Nanobody design against a YppF family protein

The target is a YppF family protein from Bacillales, possibly a single domain of it.

Target sequence: MNLEKLISQFIETKNRQPENADELLDFLQRSYLTGQVTLSQYQSLFRVLQDRGAKKPDYFNDETKTETMKA

Starting nanobody: QVQLQESGGGLVQPGGSLRLSCAASGSISTFLYMGWYRQDPGKGRELVALIFRSGGTNYAGSVKGRFTISRDNAKNTVYLEMSSLKPEDTAVYYCNATDLGSSSPFERFWGQGTQVTVSS

Computed backbone of the complex, before any changes:
């Protein structure tokens, strides 16, 4: 599964283009939870969308995720 | 920075055909997808058709079998072939190009629109 296919599936489901990367991330997460995409596809697409859809402070992203995963 | 210019709109009888063109001021081969939207006065914008960089397409259910989207990368132009036109196809048609930005959500570029009127 690639980004074009994910967007195409979004359009077929929602009858509109995604407004932003957050909507597409939500759709991707639901697709993973319902078994429509593999873990590998989910992780690859999540990274692409997160990097382009997020304007978060760089100094907190990896530390927050690392702290959470370490727990 | 990319500019899009639609052309080919006009007045046509029901059952008629039109070809819309969307010429870009730069290369279209790098956009994630391009497509067409339409809008009646006072209403929201409706997706009509999309074409992806790979050539895959999506169509609104209301136009499937009647409209065909295509592109010519050498001419930096996307086309919408419309056939079996109905009065409900009357709208301003907008060209759109969409890509992923380097540090922001989707980058979208819109044309100014071209009027299509289907009437006796």
């Amino acid at each position: 599964m690639n980004l074009e296919k994910l967007i195409s599936q979004f359009i077929e489901t929602k009858n509109r283009q995604p407004e932003n990367a957050d909507e597409l991330l939500d759709f991707l997460q639901r697709s993973y939870l319902t078994g429509q995409v593999t873990l590998s596809q989910y992780q690859s697409l999540f990274r692409v969308l997160q990097d382009r859809g997020a304007k978060k402070p760089d100094y907190f992203n990896d530390e927050t995720k690392t702290e959470t995963m370490k727990a | 920075q990319v500019q899009l210019q639609e052309s080919g709109g006009g007045l046509v009888q029901p059952g008629g055909s039109l070809r819309l063109s969307c010429a870009a001021s730069g290369s279209i081969s790098t956009f994630l997808y391009m497509g067409w939207y339409r809008q009646d006065p006072g209403k929201g914008r409706e997706l009509v058709a999309l074409i992806f960089r790979s050539g895959g397409t999506n169509y609104a259910g209301s136009v499937k079998g009647r409209f065909t989207i295509s592109r010519d990368n050498a001419k930096n132009t996307v086309y919408l072939e419309m056939s079996s036109l109905k009065p409900e196809d009357t709208a301003v048609y907008y060209c759109n190009a969409t890509d992923l930005g380097s540090s922001s959500p989707f980058e979208r570029f819109w044309g100014q629109g071209t009027q299509v009127t289907v009437s006796s």

The target site comprises a helical face from Leu3 to Glu12, the loop from Asn15 to Asn20, helical Ala21 and Leu24, and a patch around Arg52. Numbering runs sequentially along each chain, without an antibody scheme. All structures and outcomes here are computed, and no affinity is measured. Each candidate mutates the working design, the best nanobody so far, and is compared with it.

Candidate 1. Ser54→Arg/Gly101→Asp/Phe106→Trp. CDR2's Ser54 hydrogen-bonds to target Glu4; in CDR3, Gly101 grazes target Arg52 and Phe106 packs against target Pro18, Glu19, Asn20 and Leu24. The score is about level, so the working design stays. Trp106 gains a hydrogen bond to the target's Arg52 backbone, while Arg54 loses the side-chain bond to Glu4 and Asp101 finds no steady partner. Gains and losses may cancel.

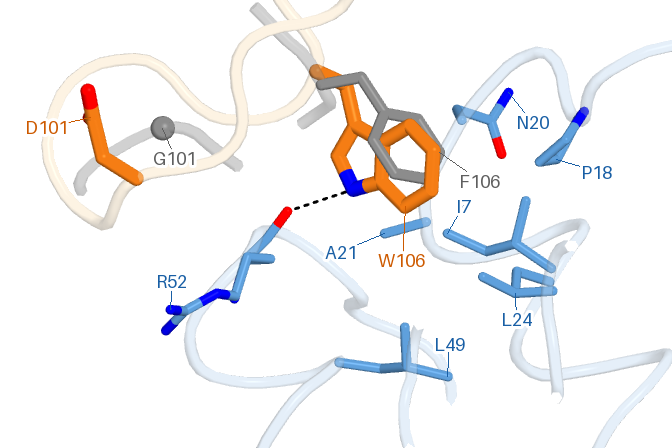
Phe106→Trp and Gly101→Asp near target Pro18, Leu24 and Arg52, with old side chains gray, new ones orange and target residues blue. In every panel, a dashed line is a polar contact in that particular model; the discussion ignores those that don't recur across predictions.

Candidate 2. Phe52→Asn/Ser104→Asn/Arg108→His. CDR2's Phe52 lies against target Glu4, Ile7 and Ser8. In CDR3, Ser104 brushes target Arg52 and Gly53, and Arg108 hydrogen-bonds to target Gln17 and the Pro18 backbone. The set is computed to be very unfavorable and is dropped. No reliable pose emerges; losing the ring that covers the helix is one plausible cause.

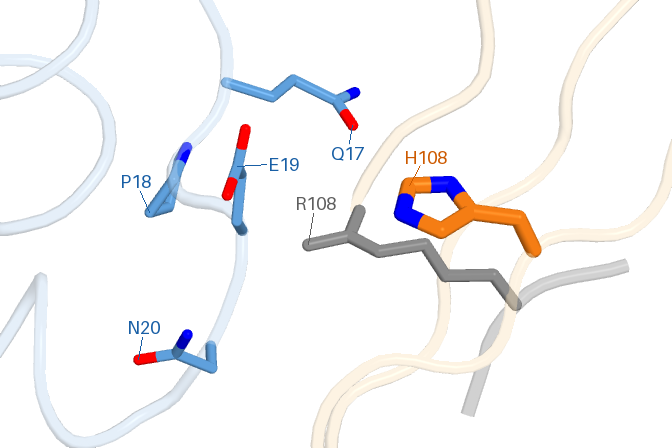
Arg108→His beside target Gln17, Pro18 and Glu19.

Candidate 3. Gly56→Arg/Leu100→Phe/Ser104→Gly. Gly56 in CDR2 has no steady contact, CDR3's Leu100 packs on target Leu3 and Arg52, and Ser104 skims the target. This is a better predicted binder and becomes the working design. Arg56 reaches target Glu4 and Lys5, Phe100 keeps leucine's partners, and binder Phe106 and Arg108 gain a backbone bond and a salt bridge, respectively, with target Glu19. Glycine may let CDR3 settle closer, though no mutation is isolated.

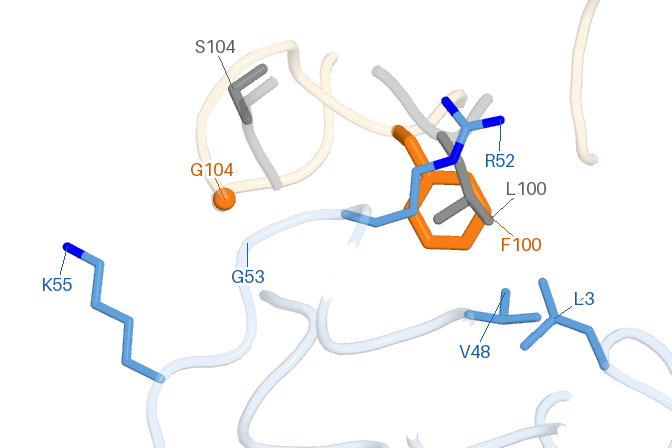
Leu100→Phe and Ser104→Gly near target Leu3, Arg52 and Gly53.

Candidate 4. Ser54→Arg/Phe106→Met. Ser54 bonds to target Glu4, and Phe106 rests on target Pro18 to Asn20 and Leu24. The prediction hardly moves, and neither mutation is kept. Met106 holds the loop but loses Leu24, which binder Phe100 picks up, perhaps in compensation.

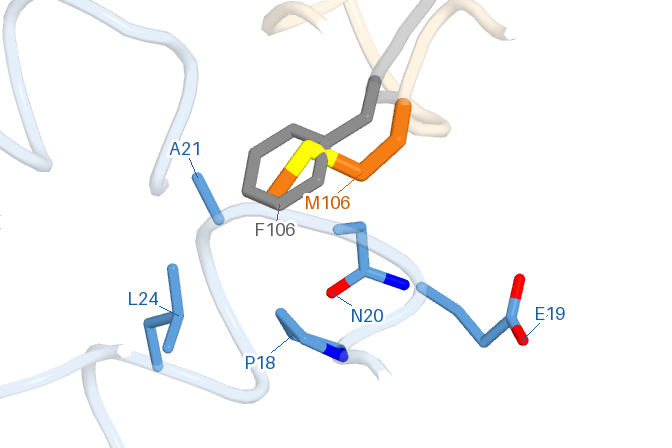
Phe106→Met near target Pro18, Glu19, Asn20 and Leu24.

Candidate 5. Arg53→Lys/Phe100→Ile/Arg108→Val. The backbone of CDR2's Arg53 bonds to target Glu4, Phe100 covers target Leu3 and Arg52, and Arg108 engages target Gln17 to Glu19. The candidate is inferior by the score and is discarded. Lys53 only grazes Glu4, Ile100 loses Leu3, and Val108 has no lasting contact. Valine cannot hydrogen-bond through its side chain, which probably costs part of the hold on the target loop.

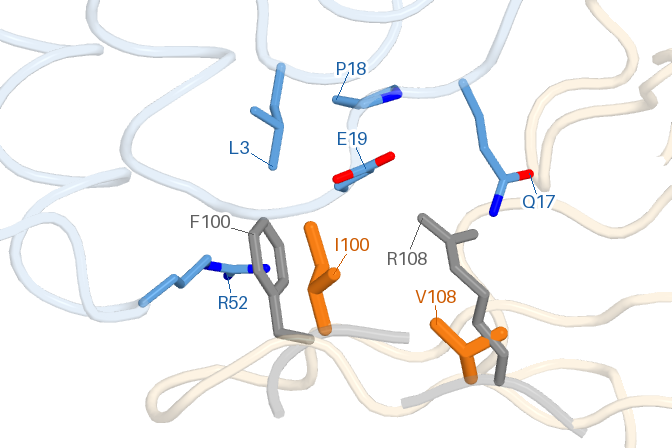
Phe100→Ile and Arg108→Val with target Leu3, Gln17, Glu19 and Arg52.

Candidate 6. Leu32→Trp/Ser54→Lys/Phe106→Tyr. CDR1's Leu32 touches target Ile7, Ser54 bonds to target Glu4, and Phe106 sits on the target loop. The result is expected to be a much weaker binder and is set aside. Without a dependable pose, crowding by tryptophan or a poorly placed tyrosine hydroxyl is only conjecture.

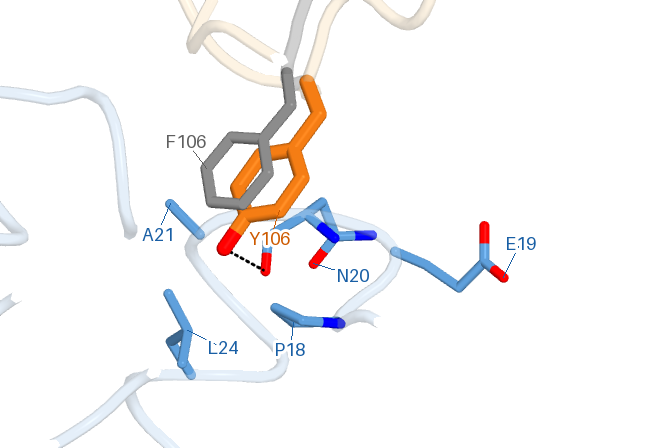
Phe106→Tyr near target Pro18, Asn20 and Leu24.

Candidate 7. Phe52→Tyr/Thr98→Phe. Phe52 packs on target Glu4, Ile7 and Ser8, while CDR3's Thr98 barely reaches target Gln17. A far poorer predicted binder results, leaving the working design unchanged. The model cannot place it confidently. Both mutations add bulk, for which there may be no room.

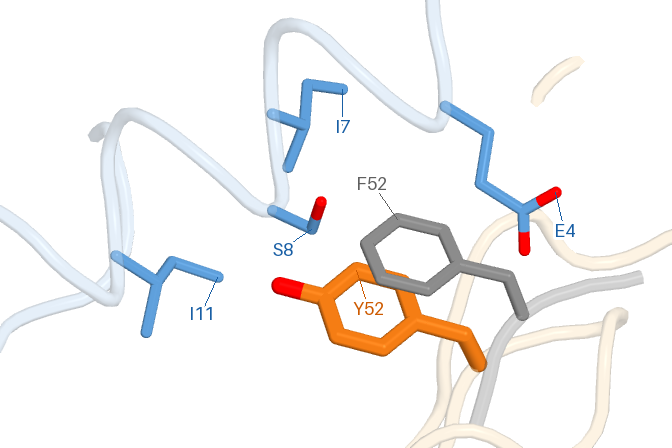
Phe52→Tyr against target Glu4, Ile7, Ser8 and Ile11.

Candidate 8. Arg56→Gly/Phe100→Gln/Ser103→Tyr. Arg56 contacts target Glu4 and Lys5, Phe100 contacts target Leu3 and Arg52, and CDR3's Ser103 brushes target Gly53. The combination is computed to be highly unfavorable and is not kept. No convincing pose remains, possibly because two packing side chains are lost together.

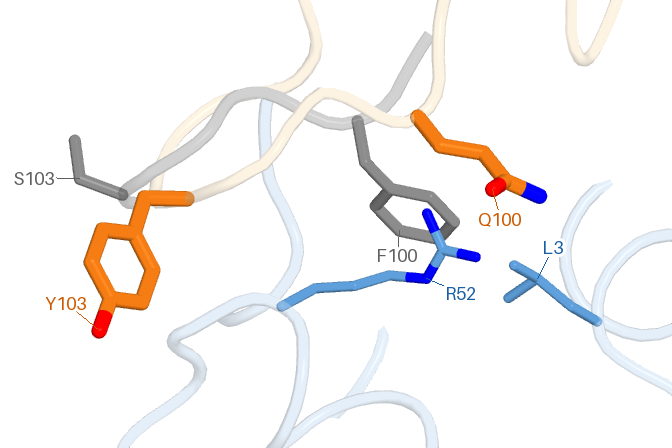
Phe100→Gln and Ser103→Tyr near target Leu3 and Arg52.

Candidate 9. Leu50→Ile/Arg108→Asn. CDR2's Leu50 packs on target Ile11; Arg108 bonds to target Gln17 and Pro18 and pairs with Glu19. Superior by the score, this becomes the working design. Ile50 stays on Ile11, Asn108 retains only a hydrogen bond to Gln17, and the binder's framework Lys64 gains a salt bridge to target Glu12. The Glu19 salt bridge thus seems dispensable, although the contacts do not clearly explain the gain.

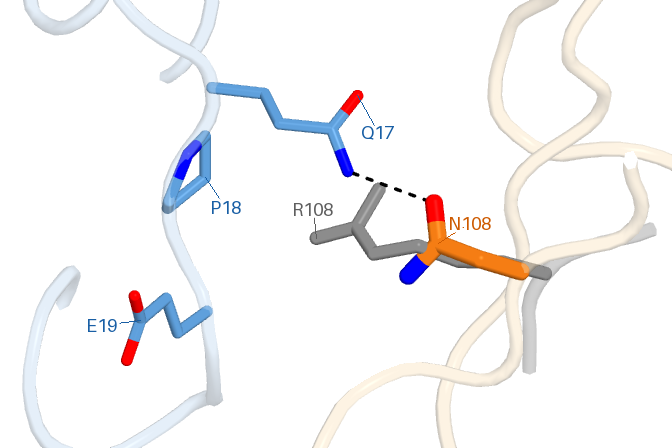
Arg108→Asn beside target Gln17, Pro18 and Glu19.

Candidate 10. Phe52→Glu/Phe106→Leu. Phe52 covers the target helix at Glu4, Ile7 and Ser8, and Phe106 spans target Pro18 to Ala21 and Leu24. Predicted binding is far weaker, so the pair is dropped. No trustworthy pose is found. Glutamate would put negative charge beside the target's acidic Glu4 and nonpolar Ile7, a likely mismatch.

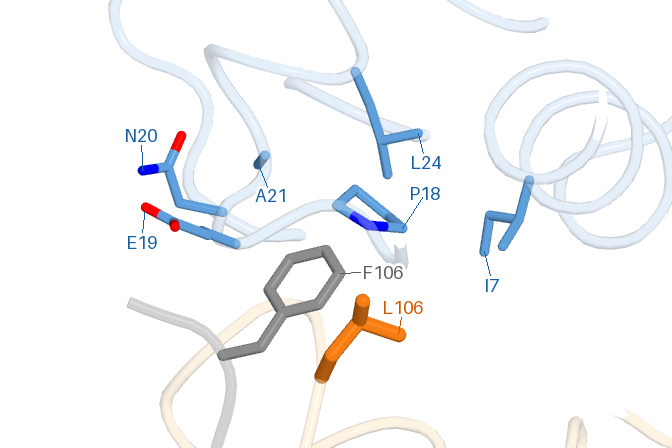
Phe106→Leu near target Ile7, Pro18, Ala21 and Leu24.

Candidate 11. Tyr33→Asp/Phe100→Ile/Asn108→Ser. CDR1's Tyr33 packs on target Ile7 and Gln17, Phe100 on target Leu3 and Arg52, and Asn108 bonds to Gln17. This candidate is markedly inferior by the score and is discarded. Its pose is uncertain, but shrinking all three side chains could leave Ile7 and Gln17 poorly covered.

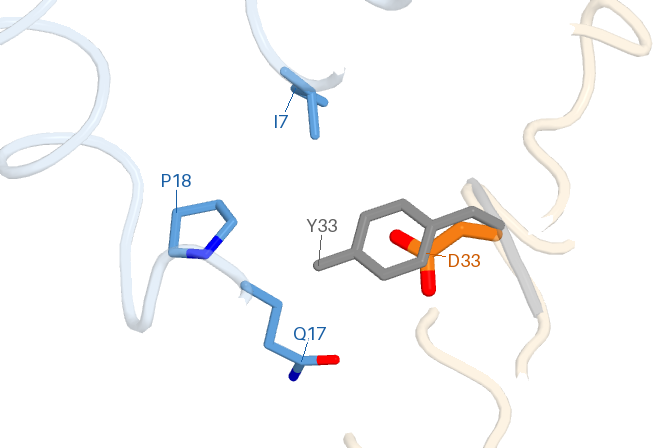
Tyr33→Asp, laid onto the earlier design's pose, with target Ile7, Gln17 and Pro18.

Candidate 12. Leu32→Met/Tyr33→Phe/Pro105→Leu. Leu32 touches target Ile7, Tyr33 touches target Ile7 and Gln17, and CDR3's Pro105 skims target Glu19 and Asn20. The trio is expected to give a stronger binder and is carried forward. Each new residue keeps its predecessor's contacts, while binder Phe100 adds packing on target Ala21 and Leu49 and a backbone bond to target Arg52. The benefit may be indirect, through a reseated CDR3. Tyr33 had already lost its hydrogen bond to Gln17, so its hydroxyl was probably expendable.

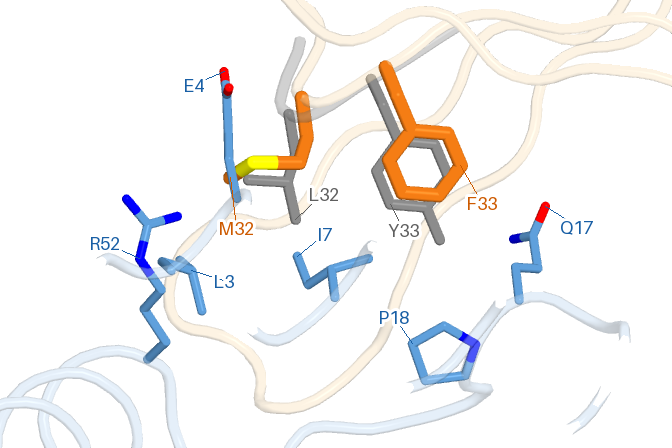
Tyr33→Phe and Leu32→Met near target Ile7 and Gln17.

Candidate 13. Arg53→Ala/Thr57→Val. These CDR2 residues only graze target Glu4 and Ser8, respectively. The score is essentially unchanged, as is the working design. Ala53 still brushes Glu4 and Val57 has no steady contact, suggesting that both positions are peripheral.

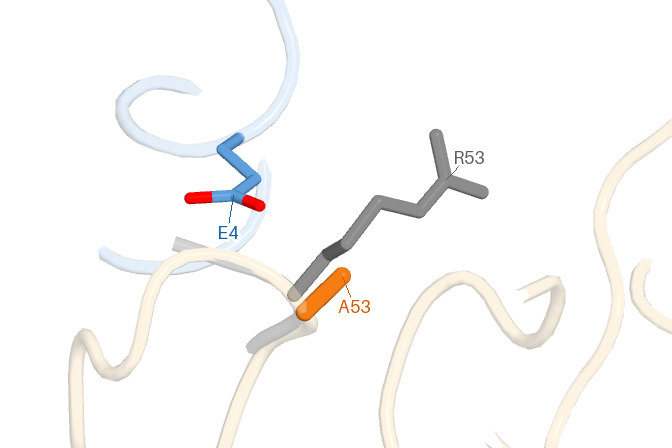
Arg53→Ala beside target Glu4.

Candidate 14. Ser54→Arg/Gly104→Thr. Ser54 bonds to target Glu4, and Gly104 now makes backbone hydrogen bonds with target Ala21 and Arg52. The pair is computed to be strongly unfavorable and is not adopted. Thr104 loses the Arg52 bond, and binder Phe100 loses the contacts gained in candidate 12. Because Ser54→Arg appears in two neutral candidates, threonine is the likelier cause, its branched side chain perhaps displacing CDR3.

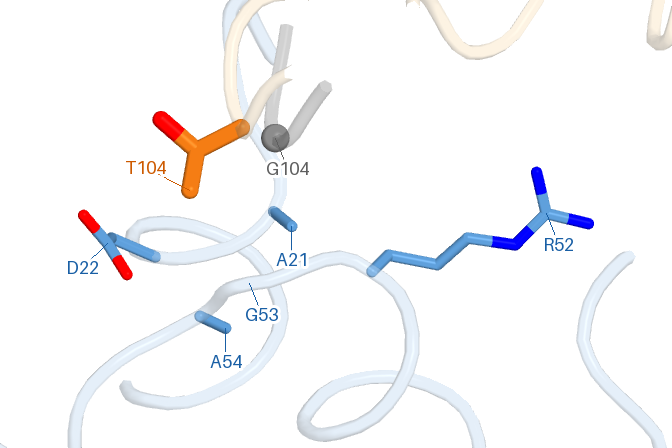
Gly104→Thr among target Ala21, Arg52 and Gly53.

Candidate 15. Ile50→Trp/Phe106→Ile. Ile50 meets target Ile11, and Phe106 packs on target Ile7 and Pro18 to Asn20. This is a much poorer predicted binder and is dropped. Trp50 still touches Ile11, but binder Arg56 and Asn58 lose contacts with target Ser8, Ile106 misses Ile7, and binder Arg53 approaches the like-charged target Arg52. Tryptophan may be wedging CDR2 off the helix.

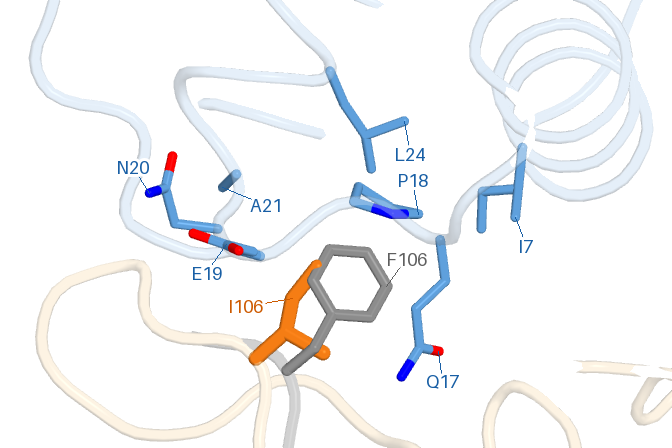
Phe106→Ile near target Ile7, Pro18, Glu19 and Asn20.

Candidate 16. Tyr59→Trp/Ser102→Asn/Ser103→Asn. CDR2's Tyr59 grazes target Glu12, and the two CDR3 serines lightly touch the target around Arg52. The computed outcome is about the same, so the working design stands. Both asparagines remain marginal and Trp59 has no steady contact. Binder Lys64 loses its salt bridge, apparently at little cost.

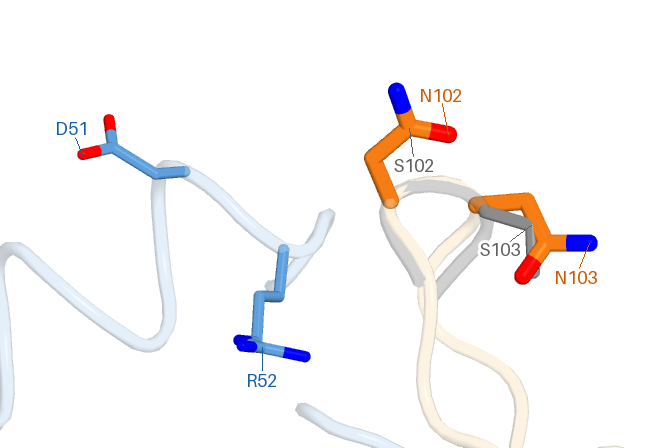
Ser102→Asn and Ser103→Asn near target Asp51 and Arg52.

The best design overall is candidate 12, which includes the mutations of candidates 3 and 9. It is far superior to the start by the score, with a confidently predicted interface.

Final nanobody: QVQLQESGGGLVQPGGSLRLSCAASGSISTFMFMGWYRQDPGKGRELVAIIFRSGRTNYAGSVKGRFTISRDNAKNTVYLEMSSLKPEDTAVYYCNATDFGSSGLFENFWGQGTQVTVSS

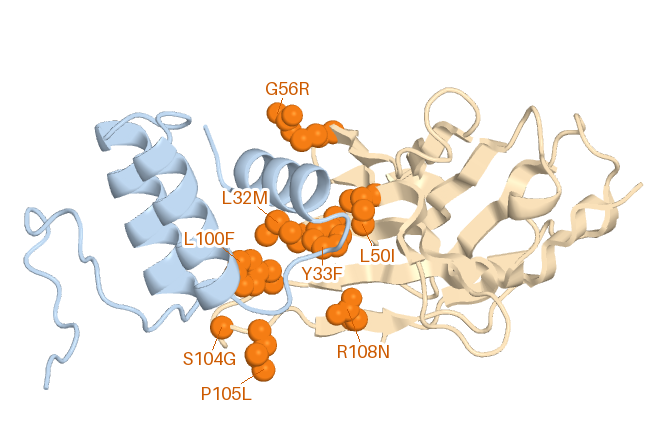
The final complex, with the target pale blue, the binder pale orange and side chains that differ from the start as orange spheres.

The predictions favor nonpolar cover for the target helix: binder Met32, Phe33 and Phe52 on Ile7, and a modestly sized Ile50 on Ile11. Polar binder residues surround this patch, with Ser54 bonding to target Glu4, Asn58 to target Ser8, and Tyr37 and Asn108 to target Gln17, while Arg56 packs on target Lys5 and Ser8. In CDR3 they favor Phe100 against target Leu3, Ala21, Leu49 and Arg52, glycine at 104 for close backbone pairing, and phenylalanine at 106 on the target loop, where tryptophan and methionine also seem tolerated.

They disfavor replacing binder Phe52 or Phe100, adding bulk at 32, 50 or 104, placing an acid at 33, and losing the bond from position 108 to target Gln17. Each warning rests on combined mutations, so no single residue's role is settled.